# Substitutions in a minibinder designed against a Cyanophyceae acyl-CoA thioesterase

The target is an acyl-CoA thioesterase from Cyanophyceae.

Target sequence: MKKENCVKNENFLVCVHTDSIPLRPNDFDWSLQLNNSVFLELLETGRWNWCLANNMDLRYHHLVGVVVRIEIDYIKPVYWDPLASLQVSTELEKIEKYSLYLQQTIEDICGVVIAKAKLRLALFDKERRTPVAINLEELQQLGTK

Starting binder sequence: DDDDDDDVLYRVIIDLVYLPGRIKVTIRVTDKNSKKEISLTSFVTDARDVFFFAFLLLRKIARRFFS

Predicted starting complex, target first:
């Protein structure tokens, strides 16, 4: 059973978010294994939902988070199953002045680890075309409607 | 490399460098069993195409190691 992980200080609270994502027949190749590129799509969905769940919905602002590095470990293949779904968990690892570090895990419905990823993201101002220092309190204030 | 990676089939590292109007993408693939780099690819592309090219590359790699 997973424990809820949160990073908190007096100004912000950011917690792990987990999605259950159904798989499609088109996600599998001729060998009936899940395409490795689909793993990247699942991770991206997880990051969007993690942002939404933590009040960092920036769709209507000039700030955009961009991936600058992904390290993904493929641990187990996934074989086609008509009822297959995977759980994607996303959590904050650490924050530096210009980098946000996330960890993501993909598991099957039994909790078996399929893949793990570490990501480094930067925040970019589309209008000024410059990187922006990471401040989660500000991001959560902007994301709150 | 070290002992703690015993369960990993392979590791893919993708680095993105954002340039005016373009993105430089470097993809490095390491085989768990040999611990050796089995693929290193770099290219420059429009931001809209980054995931498409990564998708095509990862499909080729998957066929090599899972079939």

All structures and outcomes here are computed predictions, and none has been tested experimentally.

## 1. Trial L16F

With L16F, predicted binding is unchanged, and the starting design remains the parent. In the binder's first strand, Leu16 makes a backbone hydrogen bond with target Val68 and packs against Val67 and Val68. Phenylalanine keeps these contacts and also reaches target Ile70, so this hydrophobic patch appears to accept either side chain.

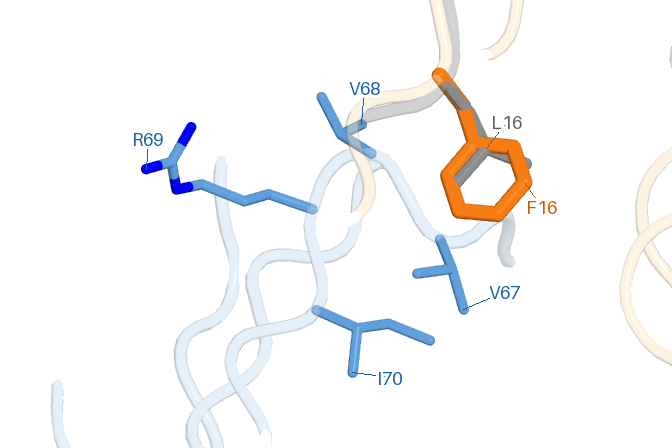
L16F beside target Val67, Val68, Arg69 and Ile70, with the old side chain gray, the new one orange and target residues blue. These views use one predicted model apiece and draw its polar contacts as dashes; some don't hold up in repeat predictions, and the text doesn't count them.

## 2. Trial L16A, Y18R, F66L

Together, L16A, Y18R and F66L are predicted to impair binding and are discarded. Binder Ala16 keeps only the backbone bond. Tyr18 lies against target Val66, Val67 and Val68 and hydrogen-bonds to the Val67 backbone, whereas Arg18 merely grazes target Phe124 and Arg129. Binder loop residue 66 trades packing on target Asn36 for a backbone hydrogen bond. Uncovering the valines is a plausible cause, although no change is isolated.

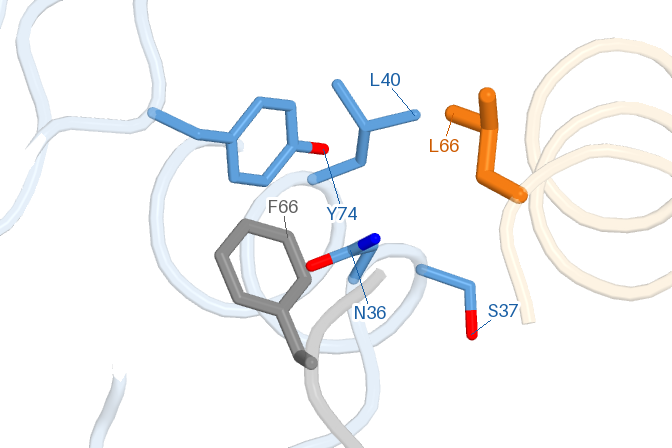
F66L near target Asn36, Ser37, Leu40 and Tyr74, with the old binder overlaid on the new pose.

## 3. Trial V12A

V12A is predicted to improve binding and enters the parent. This first-strand residue keeps its backbone bond with target Ile72 but stops packing against target Tyr74. The binder repositions, bringing its Phe51 onto target Glu44 and its Asp4 into a salt bridge with target Lys116, though its Arg28 also approaches the like-charged target Arg69. The smaller side chain probably lets the binder settle more favorably.

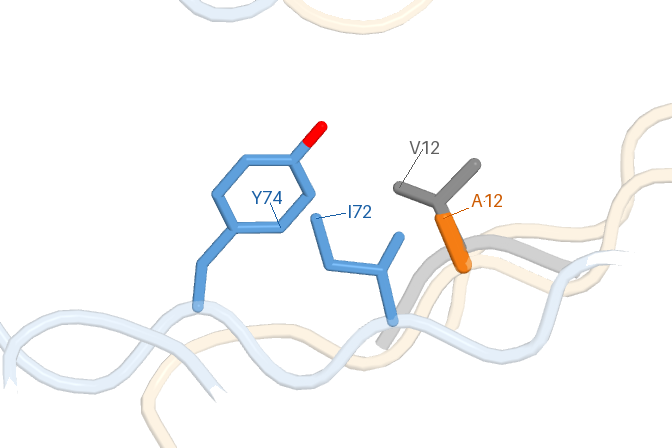
V12A beside target Ile72 and Tyr74.

## 4. Trial Y10K, A12S, Y18L

The predicted effect of Y10K, A12S and Y18L is strongly negative, and the parent stands. No reliable binding arrangement emerges, so the new contacts are unknown. In the parent, binder Tyr10 packs on target Tyr74, Ala12 pairs with target Ile72, and Tyr18 covers target Val66 to Val68. Removing aromatic rings from both ends of the strand may undermine it, but the serine could also contribute.

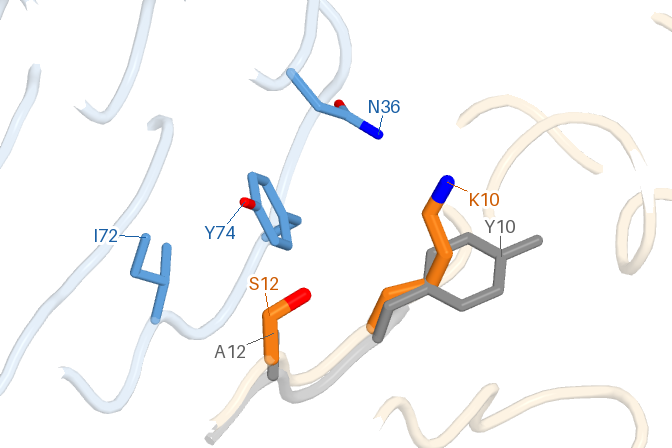
Y10K and A12S with target Asn36, Ile72 and Tyr74.

## 5. Trial F65L

F65L is predicted to be neutral and is not kept. Neither side chain at this position in the binder's second helix makes a lasting contact with the target.

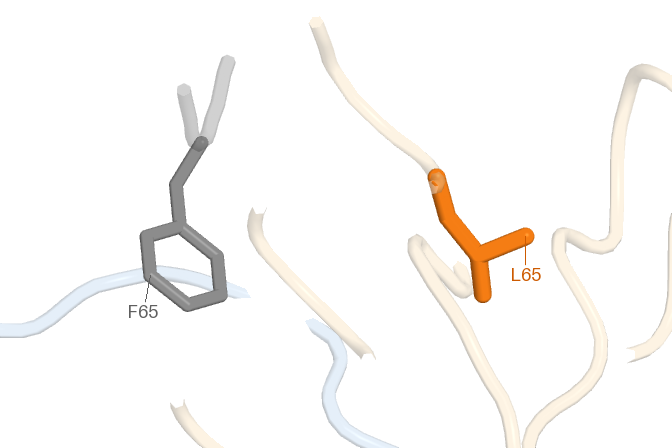
F65L, with the old binder overlaid on the new pose and no target residue close enough to draw.

## 6. Trial D7Y, R11V

The D7Y, R11V variant underperforms in silico and is dropped. In the binder's first helix, Tyr7 only brushes target Ile75 and Lys76, adding little over aspartate. Strand residue Arg11 packs and forms a salt bridge with target Asp73, while Val11 rests on target Glu71 instead. The binder moves, losing the contacts of its Asp4 and Phe51 with target Lys116 and Glu44. Either change could be responsible.

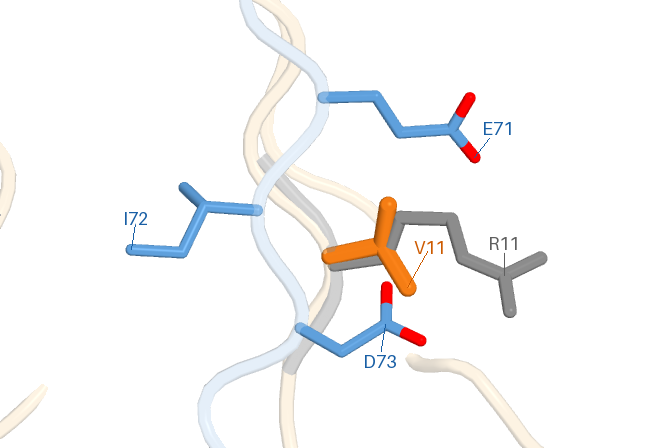
R11V beside target Glu71, Ile72 and Asp73.

## 7. Trial L16F, A62M

Predicted binding is improved by L16F with A62M, and both are carried forward. Binder Phe16 spans target Val67, Val68 and Ile70, where the parent's leucine packs only on Val68. In the second helix, Met62 reaches target Asn36, whereas alanine has no stable contact, and binder Phe55 gains packing on target Leu40 and Glu41. The neutral result of trial 1 hints that methionine matters, but that trial used a different parent.

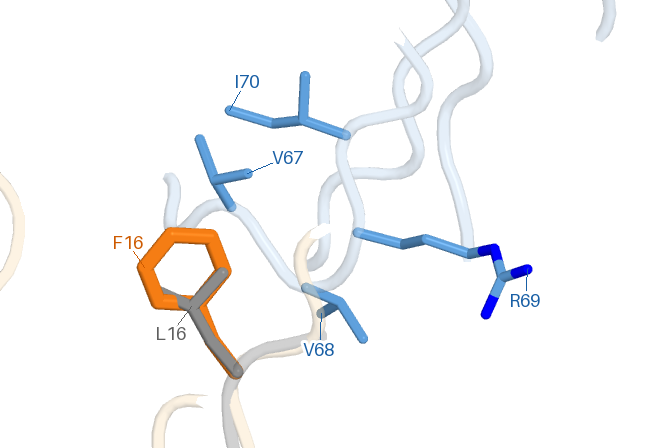
L16F against target Val67, Val68, Arg69 and Ile70.

## 8. Trial L58H

L58H is predicted to be deleterious and is not adopted. Leu58, in the binder's second helix, packs against target Asn36 and Leu40. Histidine makes only marginal contact with target Glu44, Arg47 and Ile70, and the displaced binder loses Phe55 packing on target Ser37 and Glu41. In this arrangement, the polar ring seems to find no hydrogen-bond partner to offset the lost packing.

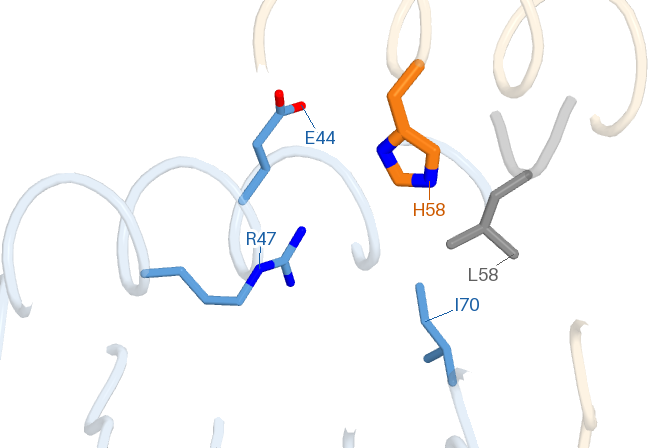
L58H near target Glu44, Arg47 and Ile70, with the old binder overlaid on the new pose.

## 9. Trial R28L, F51N, L58M

Combining R28L, F51N and L58M reduces predicted binding, so the parent is retained. Leu28, in the binder's second strand, removes the like-charge approach to target Arg69. However, binder Asn51 gives up phenylalanine's packing on target Glu44 and Val67, and Met58 loses leucine's hold on target Asn36 and Leu40. The binder shifts, and the lost helix packing probably outweighs any electrostatic relief.

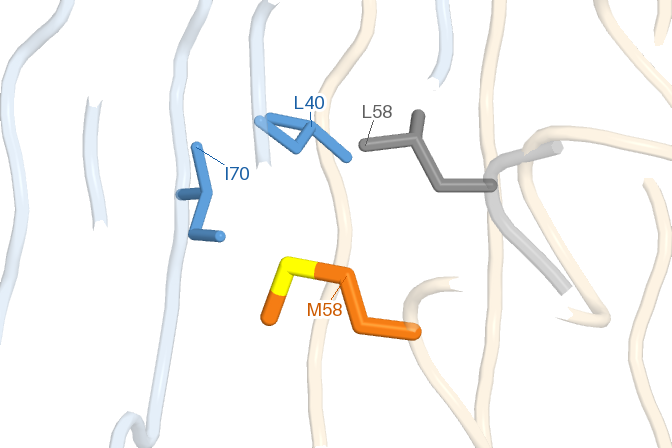
L58M near target Leu40 and Ile70, with the old binder overlaid on the new pose.

## 10. Trial F51T

For F51T alone the predicted effect is negative, and the change is rejected. Binder Thr51 just grazes target Val64, in place of the ring's packing on Glu44 and Val67. The binder moves, and its Phe55 leaves target Ser37 and Leu40. New contacts, including a salt bridge from binder Arg59 to target Glu41, do not compensate. A large hydrophobic residue at 51 thus appears to anchor the helix.

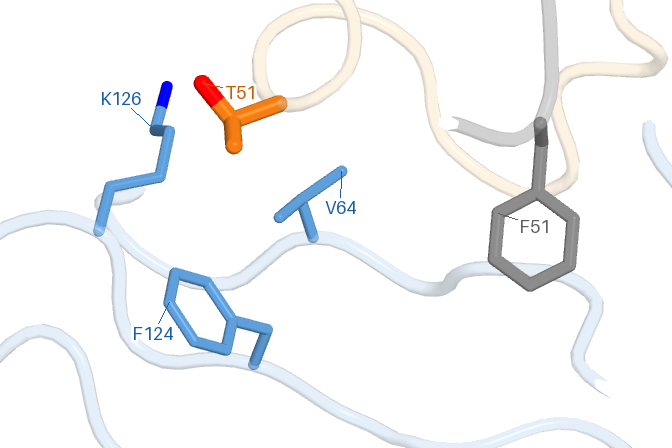
F51T near target Val64, Phe124 and Lys126, with the old binder overlaid on the new pose.

## 11. Trial F65L

On the current parent, F65L again leaves predicted binding unchanged and is set aside. Binder residue 65 still has no persistent target contact with either side chain.

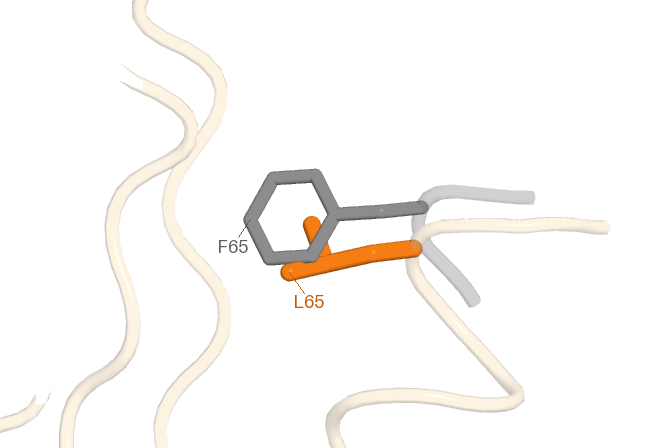
F65L, with no target residue near enough to show.

## 12. Trial F51T, L58H, M62F

F51T, L58H and M62F together underperform in silico, and none is kept. Binder Thr51 loses contact with the target, His58 only skims target Ser37, and Phe62 packs on target Asn35 instead of Asn36. The binder shifts, with its Phe55 leaving target Ser37 and Leu40. The first two changes are each unfavorable on this parent, so the role of Phe62 is unclear.

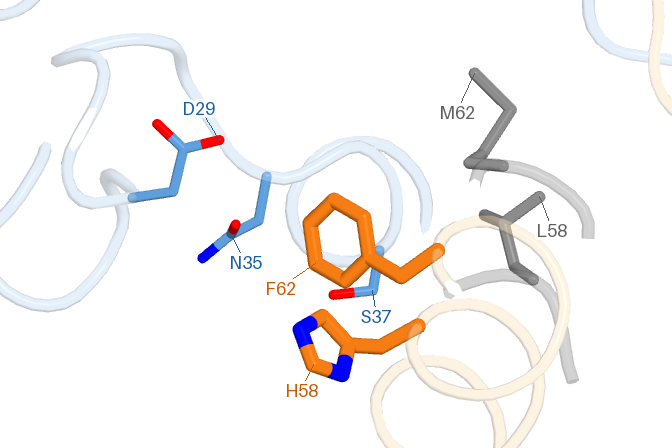
L58H and M62F near target Asp29, Asn35 and Ser37, with the old binder overlaid on the new pose.

## 13. Trial F55L, L58H

F55L with L58H is predicted to impair binding, leaving the parent in place. Binder Phe55 covers target Ser37, Leu40 and Glu41, whereas the smaller leucine makes only glancing contact with Glu44. In the shifted complex, binder His58 packs on target Leu40 but not Asn36. Since L58H is unfavorable by itself, any cost of F55L remains uncertain.

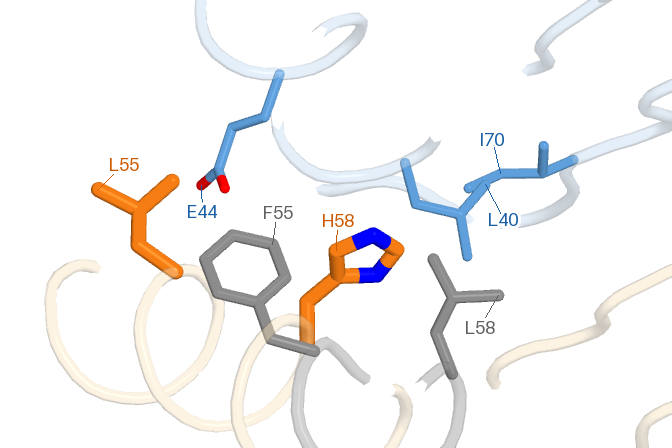
L58H and F55L near target Leu40, Glu44 and Ile70, with the old binder overlaid on the new pose.

## 14. Trial D49K, A54M, L58H

The variant carrying D49K, A54M and L58H outperforms in silico and becomes the parent. All three lie in the binder's second helix, where residue 49 has no stable target contact before or after. Unlike alanine, Met54 packs on target Ser37 and Leu40, a surface that binder Phe55 vacates. His58 now hydrogen-bonds to target Asp29 and Asn36, including the Asn36 backbone, and packs against both and Asn35. Binder Tyr10 gains a hydrogen bond to target Asn36, and binder Ile14 packs on target Ile70.

Because L58H alone is unfavorable on the same parent, the gain requires at least one accompanying change. Met54 may seat the helix so that histidine meets polar partners, though a role for Lys49 is not excluded.

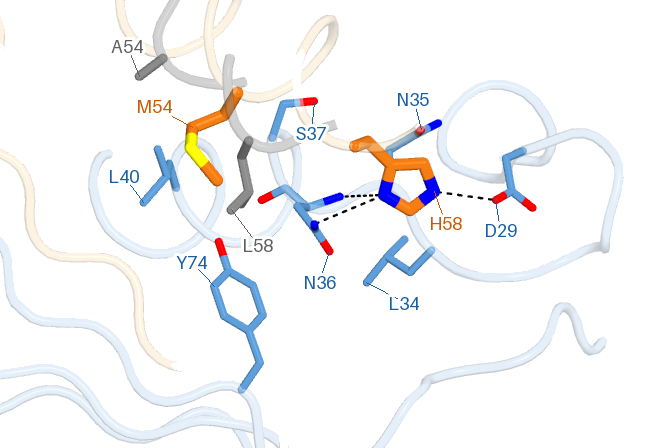
L58H and A54M among target Asp29, Leu34, Asn35, Asn36, Ser37, Leu40 and Tyr74, with the old binder overlaid on the new pose.

## 15. Trial A12V

Restoring valine with A12V sharply reduces predicted binding, so alanine stays. Binder Val12 keeps the backbone bond and adds packing on target Ile72 and Tyr74, but the binder is displaced. Its Ile14 leaves target Leu40 and Ile70, and its Arg48 loses a salt bridge with target Glu44. As trial 3 also suggests, the branched side chain probably obstructs a better overall fit.

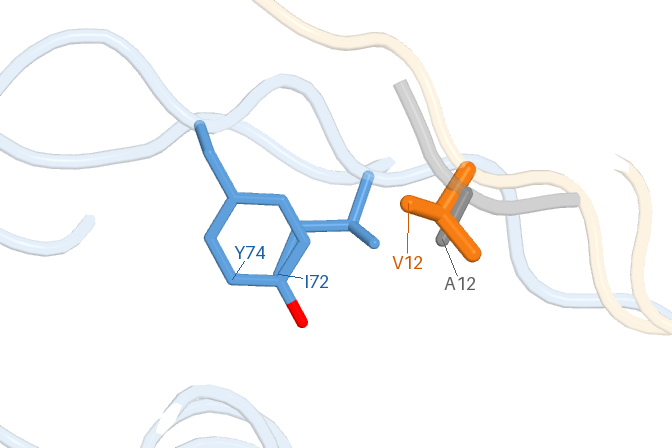
A12V against target Ile72 and Tyr74.

## 16. Trial M54F, M62F

M54F with M62F is predicted to be deleterious and is discarded. Binder Phe54 gives up methionine's packing on target Ser37 and Leu40 and only brushes Glu44 and Arg47. Binder Phe62 packs on target Asn36 and Leu40, where Met62 merely skims Gln33. The binder moves, breaking its Tyr10 hydrogen bond to target Asn36 and its Arg48 salt bridge. Rigid rings may fit here less well than flexible methionines, but the two effects cannot be separated.

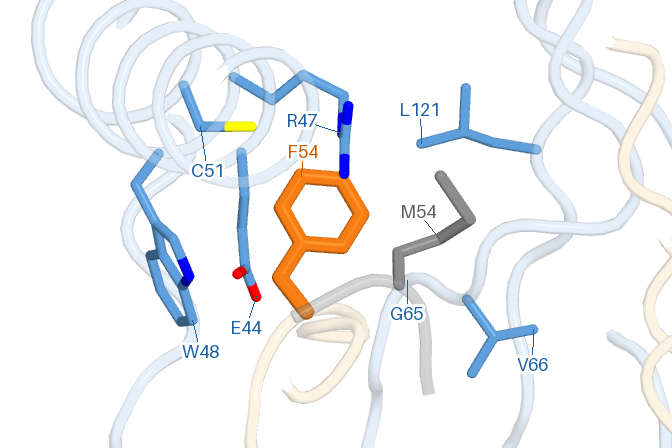
M54F near target Glu44, Arg47, Trp48, Cys51, Gly65, Val66 and Leu121, with the old binder overlaid on the new pose.

## 17. Trial R11M

The predicted effect of R11M is neutral, and the parent keeps arginine. Binder Met11 packs against target Asp73 in place of the salt bridge. That charge pair therefore seems dispensable here, which cautions against attributing the result of trial 6 to its loss alone.

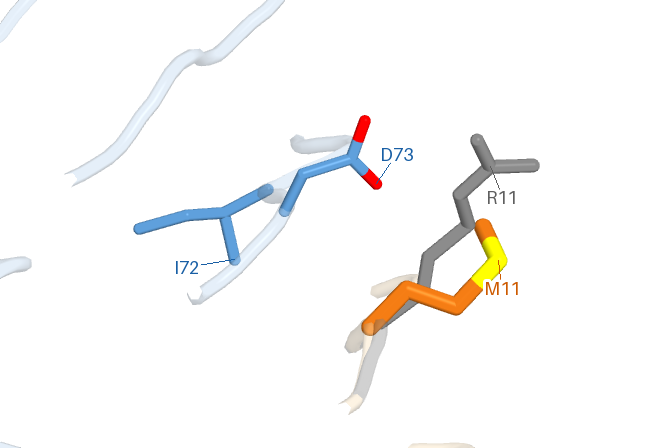
R11M beside target Ile72 and Asp73.

## Final design and target preferences

The best design comes from trial 14 and carries V12A, L16F, D49K, A54M, L58H and A62M. Its predicted binding is greatly improved over the start, and its interface is modelled with confidence.

Final binder sequence: DDDDDDDVLYRAIIDFVYLPGRIKVTIRVTDKNSKKEISLTSFVTDARKVFFFMFLLHRKIMRRFFS

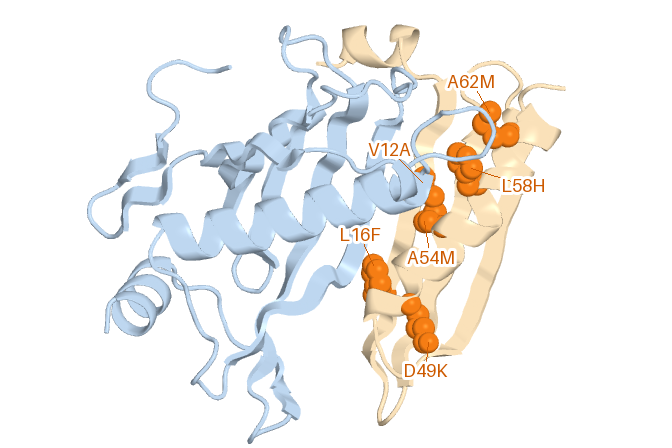
The final complex, with the target pale blue, the binder pale orange and side chains that differ from the start as orange spheres.

The predictions favor a binder strand, residues 9 to 18, that pairs through its backbone with target Val68, Ile70, Ile72 and Tyr74. Position 12 does better with small alanine than with valine. Hydrophobic Ile14 and either leucine or phenylalanine at 16 cover the target's nonpolar patch, while Tyr10 and Tyr18 combine packing with hydrogen bonds at the strand's ends. Binder Asp15 pairs with target Arg69, and position 11 tolerates arginine or methionine.

On the binder's second helix, the predictions favor a large hydrophobic residue at 51, against target Leu40, Glu41 and Glu44, with Arg48 also pairing with Glu44. Methionine at 54 covers target Ser37 and Leu40. Histidine at 58 suits target Asp29 and Asn36, but is favored only alongside Met54 and Lys49; otherwise leucine does better.

The predictions argue against valine at binder position 12, small polar residues at 51 and histidine introduced alone at 58. Replacing the strand tyrosines or placing phenylalanine at 54 or 62 also fares poorly, though these changes are tested only in combinations.